Interviewer: The target is a DUF7079 family protein from Pseudomonadota: MKSRDQQAPEPLTAERLEVWTVLSELFLDTELSDGDLRRIAANLRESPYAPAEIGRILRSEVMPAFGANLASVAGEWTPWSEDEVRAIMTRSLHGNRIARWFAAFFAWRMIREDWRRIEAMLE

The starting nanobody, numbered sequentially along its chain, is: QVQLVESGGGLVQAGGSLRLSCAASGFTSSIYIMAWYRQAPGKEREWVAAIFSIGGATRYADSVKGRFTISRDNAKNTVYLQMNSLKPEDTAVYYCNVFTMDEDYDYDDYWGQGTQVTVSA

Backbone model:
Amino acid sequence: MKSRDQQAPEPLTAERLEVWTVLSELFLDTELSDGDLRRIAANLRESPYAPAEIGRILRSEVMPAFGANLASVAGEWTPWSEDEVRAIMTRSLHGNRIARWFAAFFAWRMIREDWRRIEAMLE
Amino acid sequence: QVQLVESGGGLVQAGGSLRLSCAASGFTSSIYIMAWYRQAPGKEREWVAAIFSIGGATRYADSVKGRFTISRDNAKNTVYLQMNSLKPEDTAVYYCNVFTMDEDYDYDDYWGQGTQVTVSA
């Protein structure tokens, strides 16, 4: 019998990478419109994860990784590709735990309003 | 109930020093960041310094590096901001902030009421 442990997704599964990629849009250096937020929510609803788990993935994985990009290149911004997201997440998962927590500290304030709106759409 | 009480603000001449204190109570998370922010009139609140609850790691905004030191009293949940070589541009309301995380990565933040720092030329 395979228990709940088998249902815990591996960080590098195709399903996890897709969720990471969609969530990474919250960290673009551009204003997200209501239409952008609805599209993000729709993409997240197609994932196999419950809304609470998507929230946990954002907080524990994406924020520590993408918060460190606060000082990244300025200018017009297009979404990160899956290959770029994979590289960023791989470096973050091997990163210093304290540095990851400081990154989350900064990221939370940047994105929490947009996330609150998306989260409401997932329910 | 989380409470944050700042003290130590005041009027000081440029080149002088002040020490801010923030006493925190009412939270139980063992993983948290205590920080100082400031807000000058007509400007957005900006981060100044932060200290991590475990290990005492610190981070500073570039505008204050070498002049400000954040420290923590491990026994009292109190954070201090030692501000040296003060400049008129440091004039602001200084806010204490606690950012908490539990083992489920549920984040919260809490803010004090602020303490005024005025640096005269």

Designer: All structures and effects on binding here are computed estimates, untested by experiment.

Interviewer: How do you rate A57G with F99W?

Designer: Very harmful, most likely: no reliable complex is predicted. The binder's Ala57 only grazes the target, but Phe99 in CDR3 lies against target Ala104, Phe105 and Trp108. Tryptophan may be too bulky there, though the glycine could also matter.

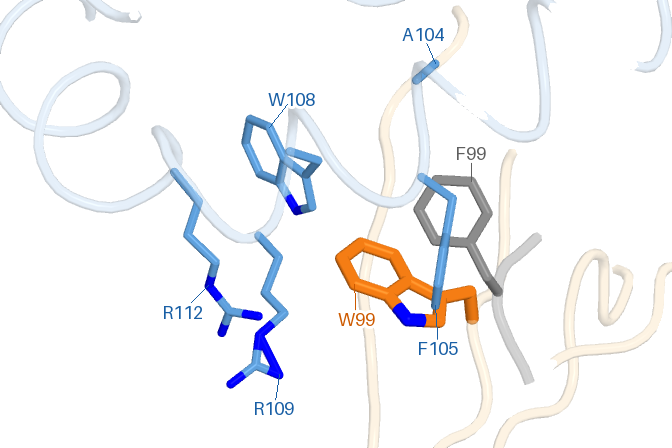
F99W, with the old side chain gray, the new one orange, and target residues including Phe105 and Trp108 blue. Each close-up shows one of several predicted models, with close polar atoms joined by dashes; the text goes by what most predictions agree on, which may be fewer bonds.

Interviewer: What do N97L and D109F do to the strength of the complex?

Designer: They weaken it sharply in the prediction, leaving its geometry uncertain. Binder Asp109 forms salt bridges with target Arg109 and Arg112, which phenylalanine cannot replace. Leucine also removes a polar group near target Arg109.

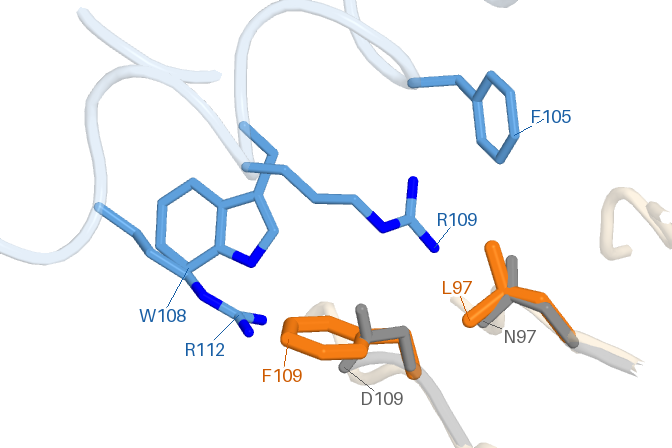
D109F and N97L, overlaid on the earlier pose beside target Phe105, Trp108, Arg109 and Arg112.

Interviewer: What would you expect from A35N with D106E?

Designer: Probably much weaker binding, with no dependable pose. Binder Ala35 sits against target Phe105, where a larger, polar asparagine may fit poorly. Glutamate keeps the charge that pairs binder Asp106 with target Arg59, but changes its reach.

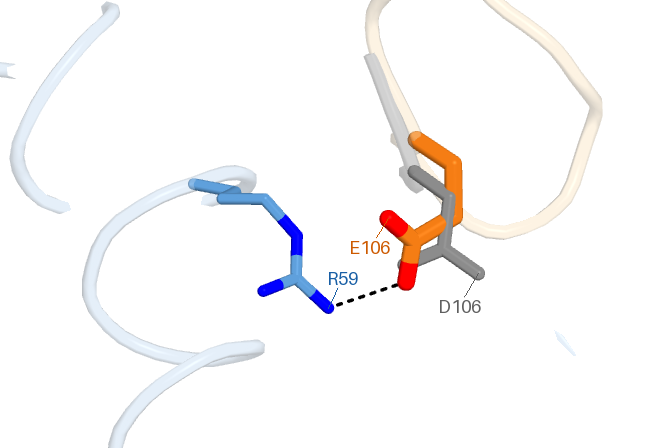
D106E beside target Arg59.

Interviewer: Is complex formation favoured or disfavoured by Y105F with Y107E?

Designer: Strongly disfavoured in the model, which cannot place the binder reliably. Binder Tyr105 hydrogen-bonds to target Arg59 through backbone, as phenylalanine could too. I suspect Y107E more, since it replaces a ring lying against target Arg59, Met63, Ala104 and Trp108 with a charge.

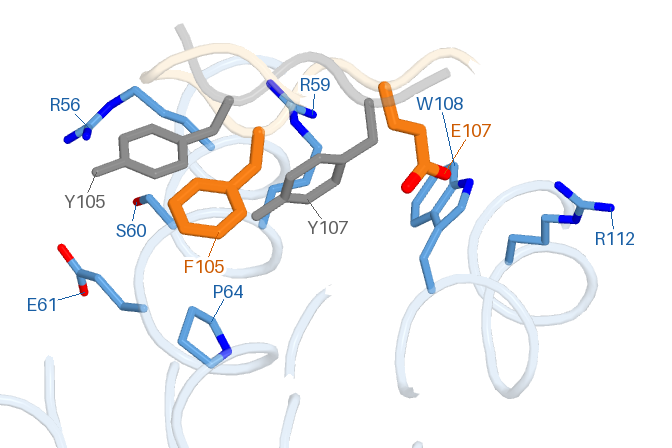
Y107E and Y105F, overlaid on the earlier pose near target Arg59, Ser60 and Trp108.

Interviewer: How do you rate I33Y?

Designer: Very harmful, by prediction, with no clear binding mode. Ile33 in CDR1 rests against target Phe102 and Phe105, and a long tyrosine probably overfills that space.

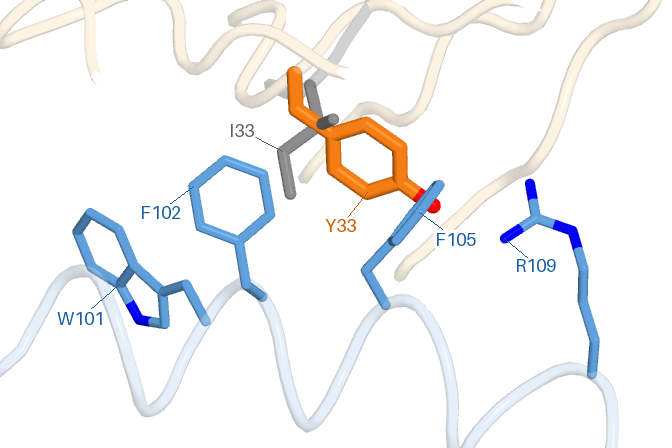
I33Y, overlaid on the earlier pose near target Trp101, Phe102 and Phe105.

Interviewer: What does A35F do to the complex?

Designer: It is predicted to weaken it greatly, and no trustworthy pose emerges. Both polar and aromatic replacements for binder Ala35 now appear in poor variants, suggesting little spare room against target Phe105.

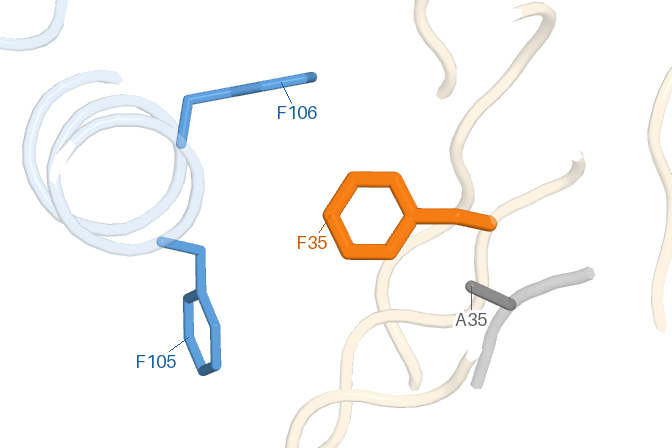
A35F beside target Phe105 and Phe106.

Interviewer: What would you expect from F52Y with D109H?

Designer: Far weaker predicted binding, with the placement unresolved. Tyrosine adds a hydroxyl where binder Phe52 meets target Ile98, Trp101 and Phe102, while histidine removes the negative charge facing target Arg109 and Arg112. Either could be responsible.

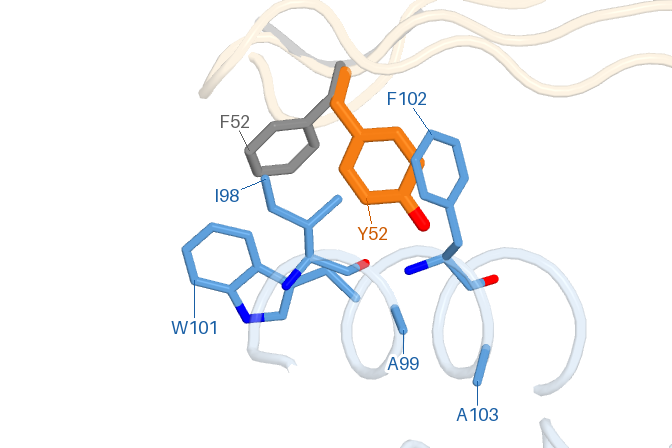
F52Y, overlaid on the earlier pose near target Ile98, Trp101 and Phe102.

Interviewer: Do A57D and F99Q favour or disfavour the complex?

Designer: They heavily disfavour it in the model, and no convincing arrangement remains. Glutamine removes the binder's ring against target Phe105 and Trp108, and aspartate brings charge near target Ile98 and Phe102. Both seem ill suited to such hydrophobic surfaces.

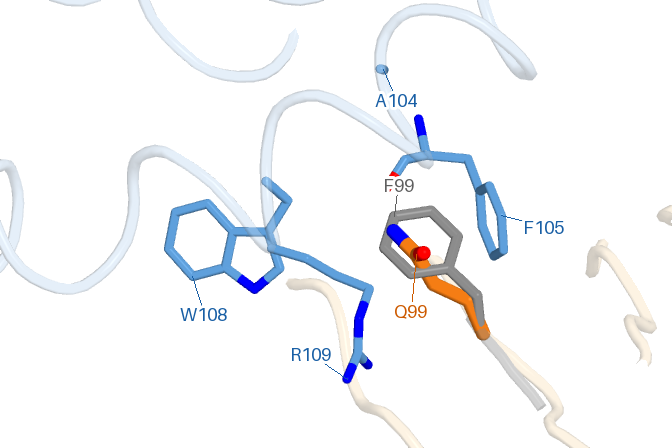
F99Q beside target Ala104, Phe105, Trp108 and Arg109.

Interviewer: How do you rate R59I with N97W?

Designer: Most likely very harmful, with no reliable predicted complex. The binder's own Arg59 lies against target Phe102, which a shorter, branched isoleucine may not reach as well. Tryptophan may crowd target Phe105 and Arg109, which binder Asn97 only brushes.

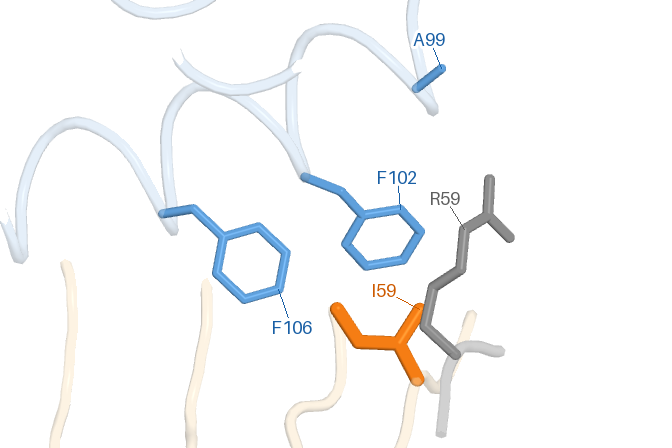
Binder mutation R59I beside target Ala99, Phe102 and Phe106.

Interviewer: What do A50V and N97R do to the complex?

Designer: They weaken it severely in the prediction, leaving the pose undetermined. Binder Ala50 meets target Phe102 and Phe105, where valine may be too large, and the new arginine could repel target Arg109. The starting sequence remains the best design so far.

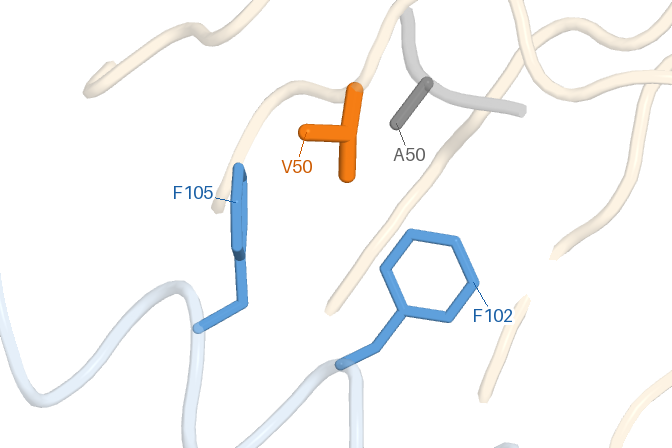
A50V beside target Phe102 and Phe105.

Interviewer: What would you expect F52A to do, if anything?

Designer: It is predicted to strengthen binding, making this the best design so far. Alanine keeps contact with target Phe102 but gives up Ile98 and Trp101, while binder Ile54 now reaches that tryptophan. Removing the ring may let CDR2 settle more comfortably against the helix.

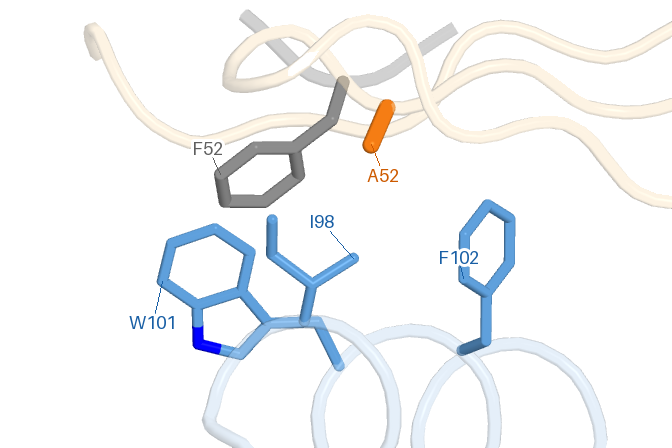
F52A beside target Ile98, Trp101 and Phe102.

Interviewer: With F52A carried forward, is binding favoured or disfavoured by T58I and Y105G?

Designer: Strongly disfavoured, by prediction. Binder position 58 only skims target Phe102 either way. Glycine keeps the backbone hydrogen bond to target Arg59, but loses the tyrosine's contact with Ser60 and may loosen CDR3. Contacts also shift elsewhere: binder Ile54 trades target Trp101 for Ile98, and binder Tyr37 replaces Trp111 in packing against target Arg109.

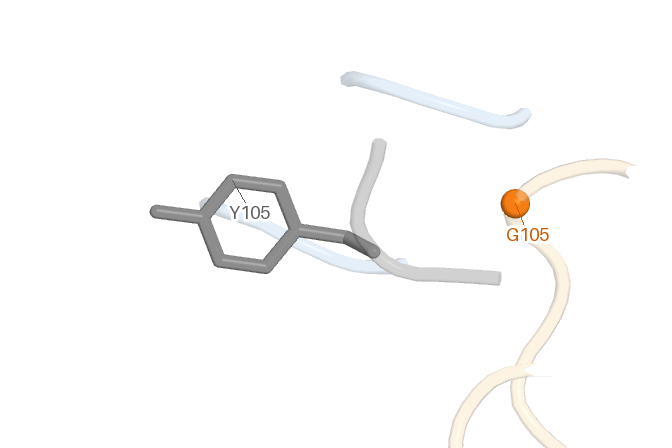
Y105G, with the old binder overlaid on the new pose and no target residue close enough to draw.

Interviewer: How do you rate I33V with Y107V?

Designer: I expect it to be very harmful. Binder Val33 keeps target Phe102 and Phe105 but loses Trp101. Binder Val107 still touches target Arg59 and Trp108, but loses Met63, Ala104 and the hydrogen bond to the Arg59 backbone. Both valines seem too short, though their effects cannot be separated.

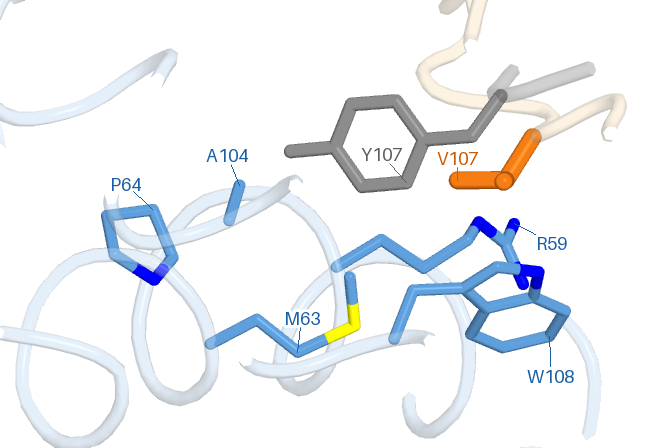
Y107V beside target Arg59, Met63, Ala104 and Trp108.

Interviewer: What does I51R do to the complex?

Designer: It weakens it in the model. Either side chain makes only marginal contact with target Phe102, so the contacts do not explain the loss.

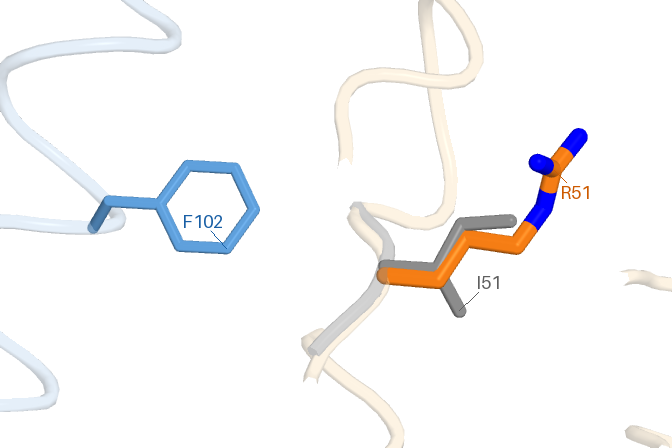
I51R near target Phe102.

Interviewer: What would you expect from S30R with Y32L?

Designer: Stronger predicted binding, so both join F52A in the best design so far. Neither old CDR1 residue has a steady target contact, whereas both new ones lie against target Trp101. That may outweigh placing binder Arg30 near the similarly charged target Arg97. Binder Ile31 and Met101 lose touch with the tryptophan, while binder Ile54 gains target Ile98 and binder Asp104 gains a backbone hydrogen bond to target Arg59.

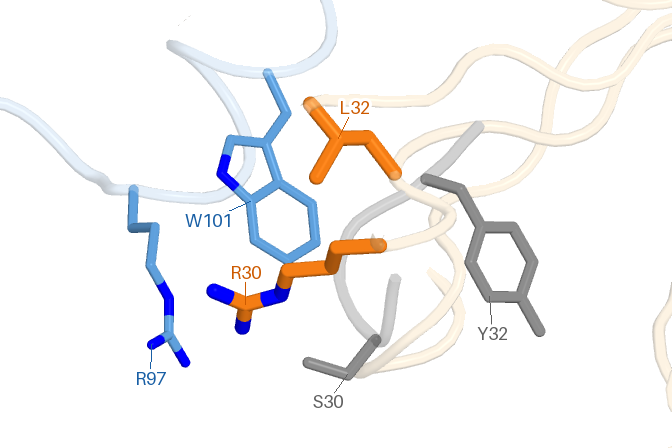
S30R and Y32L beside target Arg97 and Trp101, with the old binder overlaid on the new pose.

Interviewer: Is complex formation favoured or disfavoured by the reversal L32Y?

Designer: Disfavoured in the prediction, so leucine stays. Tyrosine still touches target Trp101, but binder Ile33 no longer does. Binder Arg30 also moves away from target Arg97, without rescuing the variant. Leucine apparently fits better with its neighbours around the tryptophan.

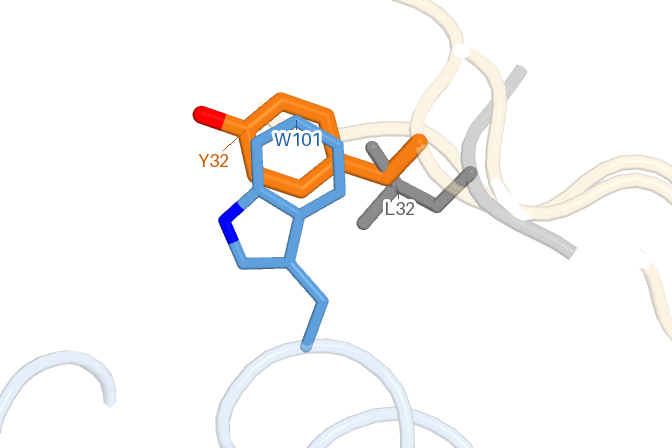
L32Y beside target Trp101.

Interviewer: How do you rate G56N with D106N?

Designer: Beneficial, by prediction, and both enter the best design so far. Binder position 56 has no consistent target contact before or after. At binder position 106, a salt bridge to target Arg59 becomes a neutral hydrogen bond. That charge seems dispensable, but the contacts do not show which mutation helps, or why.

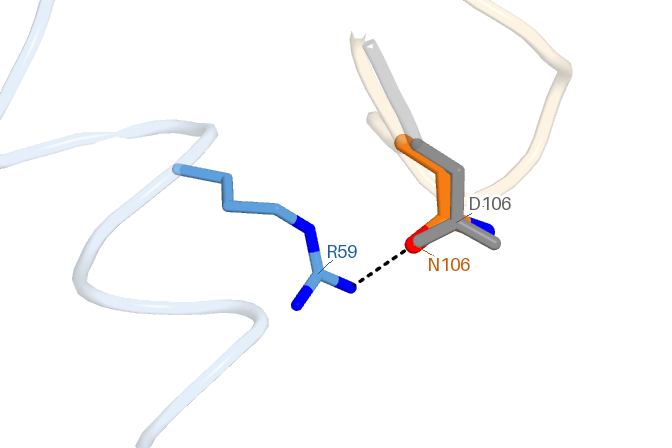
D106N beside target Arg59.

Interviewer: What do R30G and Y107F do to the complex?

Designer: They are predicted to weaken it. Glycine removes the charge near target Arg97, but also the contact with Trp101. Phenylalanine preserves the tyrosine's packing but lacks the hydroxyl for bonding to the backbone of target Arg59. Either loss could matter, and a salt bridge gained between binder Asp109 and target Arg112 does not compensate.

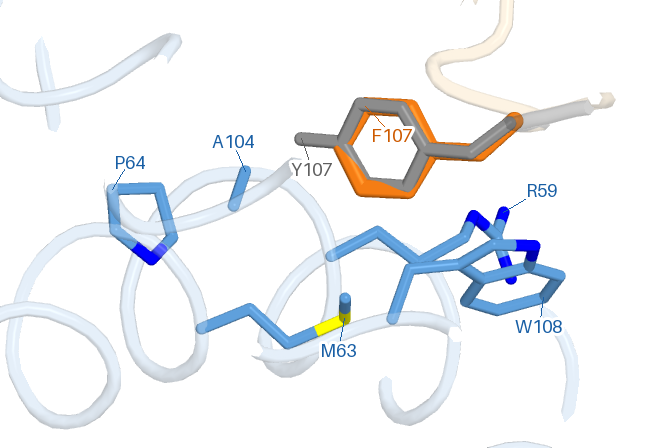
Y107F beside target Arg59, Met63, Ala104 and Trp108.

Interviewer: Which design is best overall?

Designer: The one carrying S30R, Y32L, F52A, G56N and D106N. It is predicted to be far better than the start, with a confidently modelled interface: QVQLVESGGGLVQAGGSLRLSCAASGFTSRILIMAWYRQAPGKEREWVAAIASIGNATRYADSVKGRFTISRDNAKNTVYLQMNSLKPEDTAVYYCNVFTMDEDYNYDDYWGQGTQVTVSA

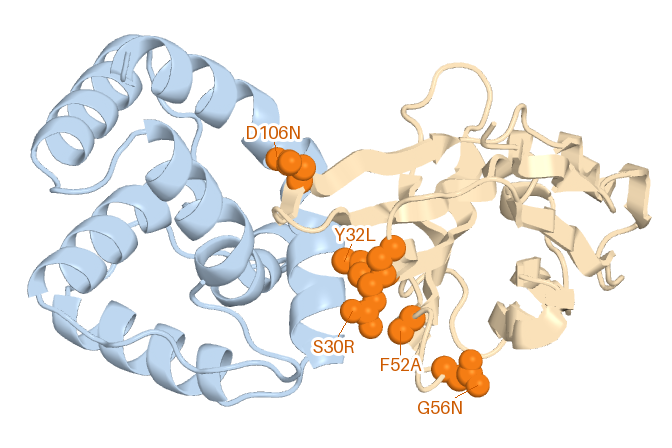
The final complex, with the target pale blue, the binder pale orange and the mutated side chains as orange spheres.

Interviewer: What does this target want from a binder?

Designer: The predictions favour a closely fitted hydrophobic surface against the target helix bearing Trp101, Phe102, Phe105 and Trp108. On the binder, that means small alanines at 35, 50 and 52, aliphatic Leu32, Ile33 and Ile54, and aromatic Phe99, supported by framework Tyr37 and Trp47.

They also favour polar partners for the target's arginines. Binder Tyr107 offers target Arg59 both a ring and a hydrogen bond, neutral Asn106 suffices beside it, and binder Asp109 pairs with target Arg109.

The modelled results argue against large aromatics at binder positions 33 and 35, and against restoring the rings at 32 and 52. More tentatively, since those mutations come in pairs, they discourage replacing binder Phe99 or Tyr107, cutting Tyr105 down to glycine, or removing the charge of Asp109.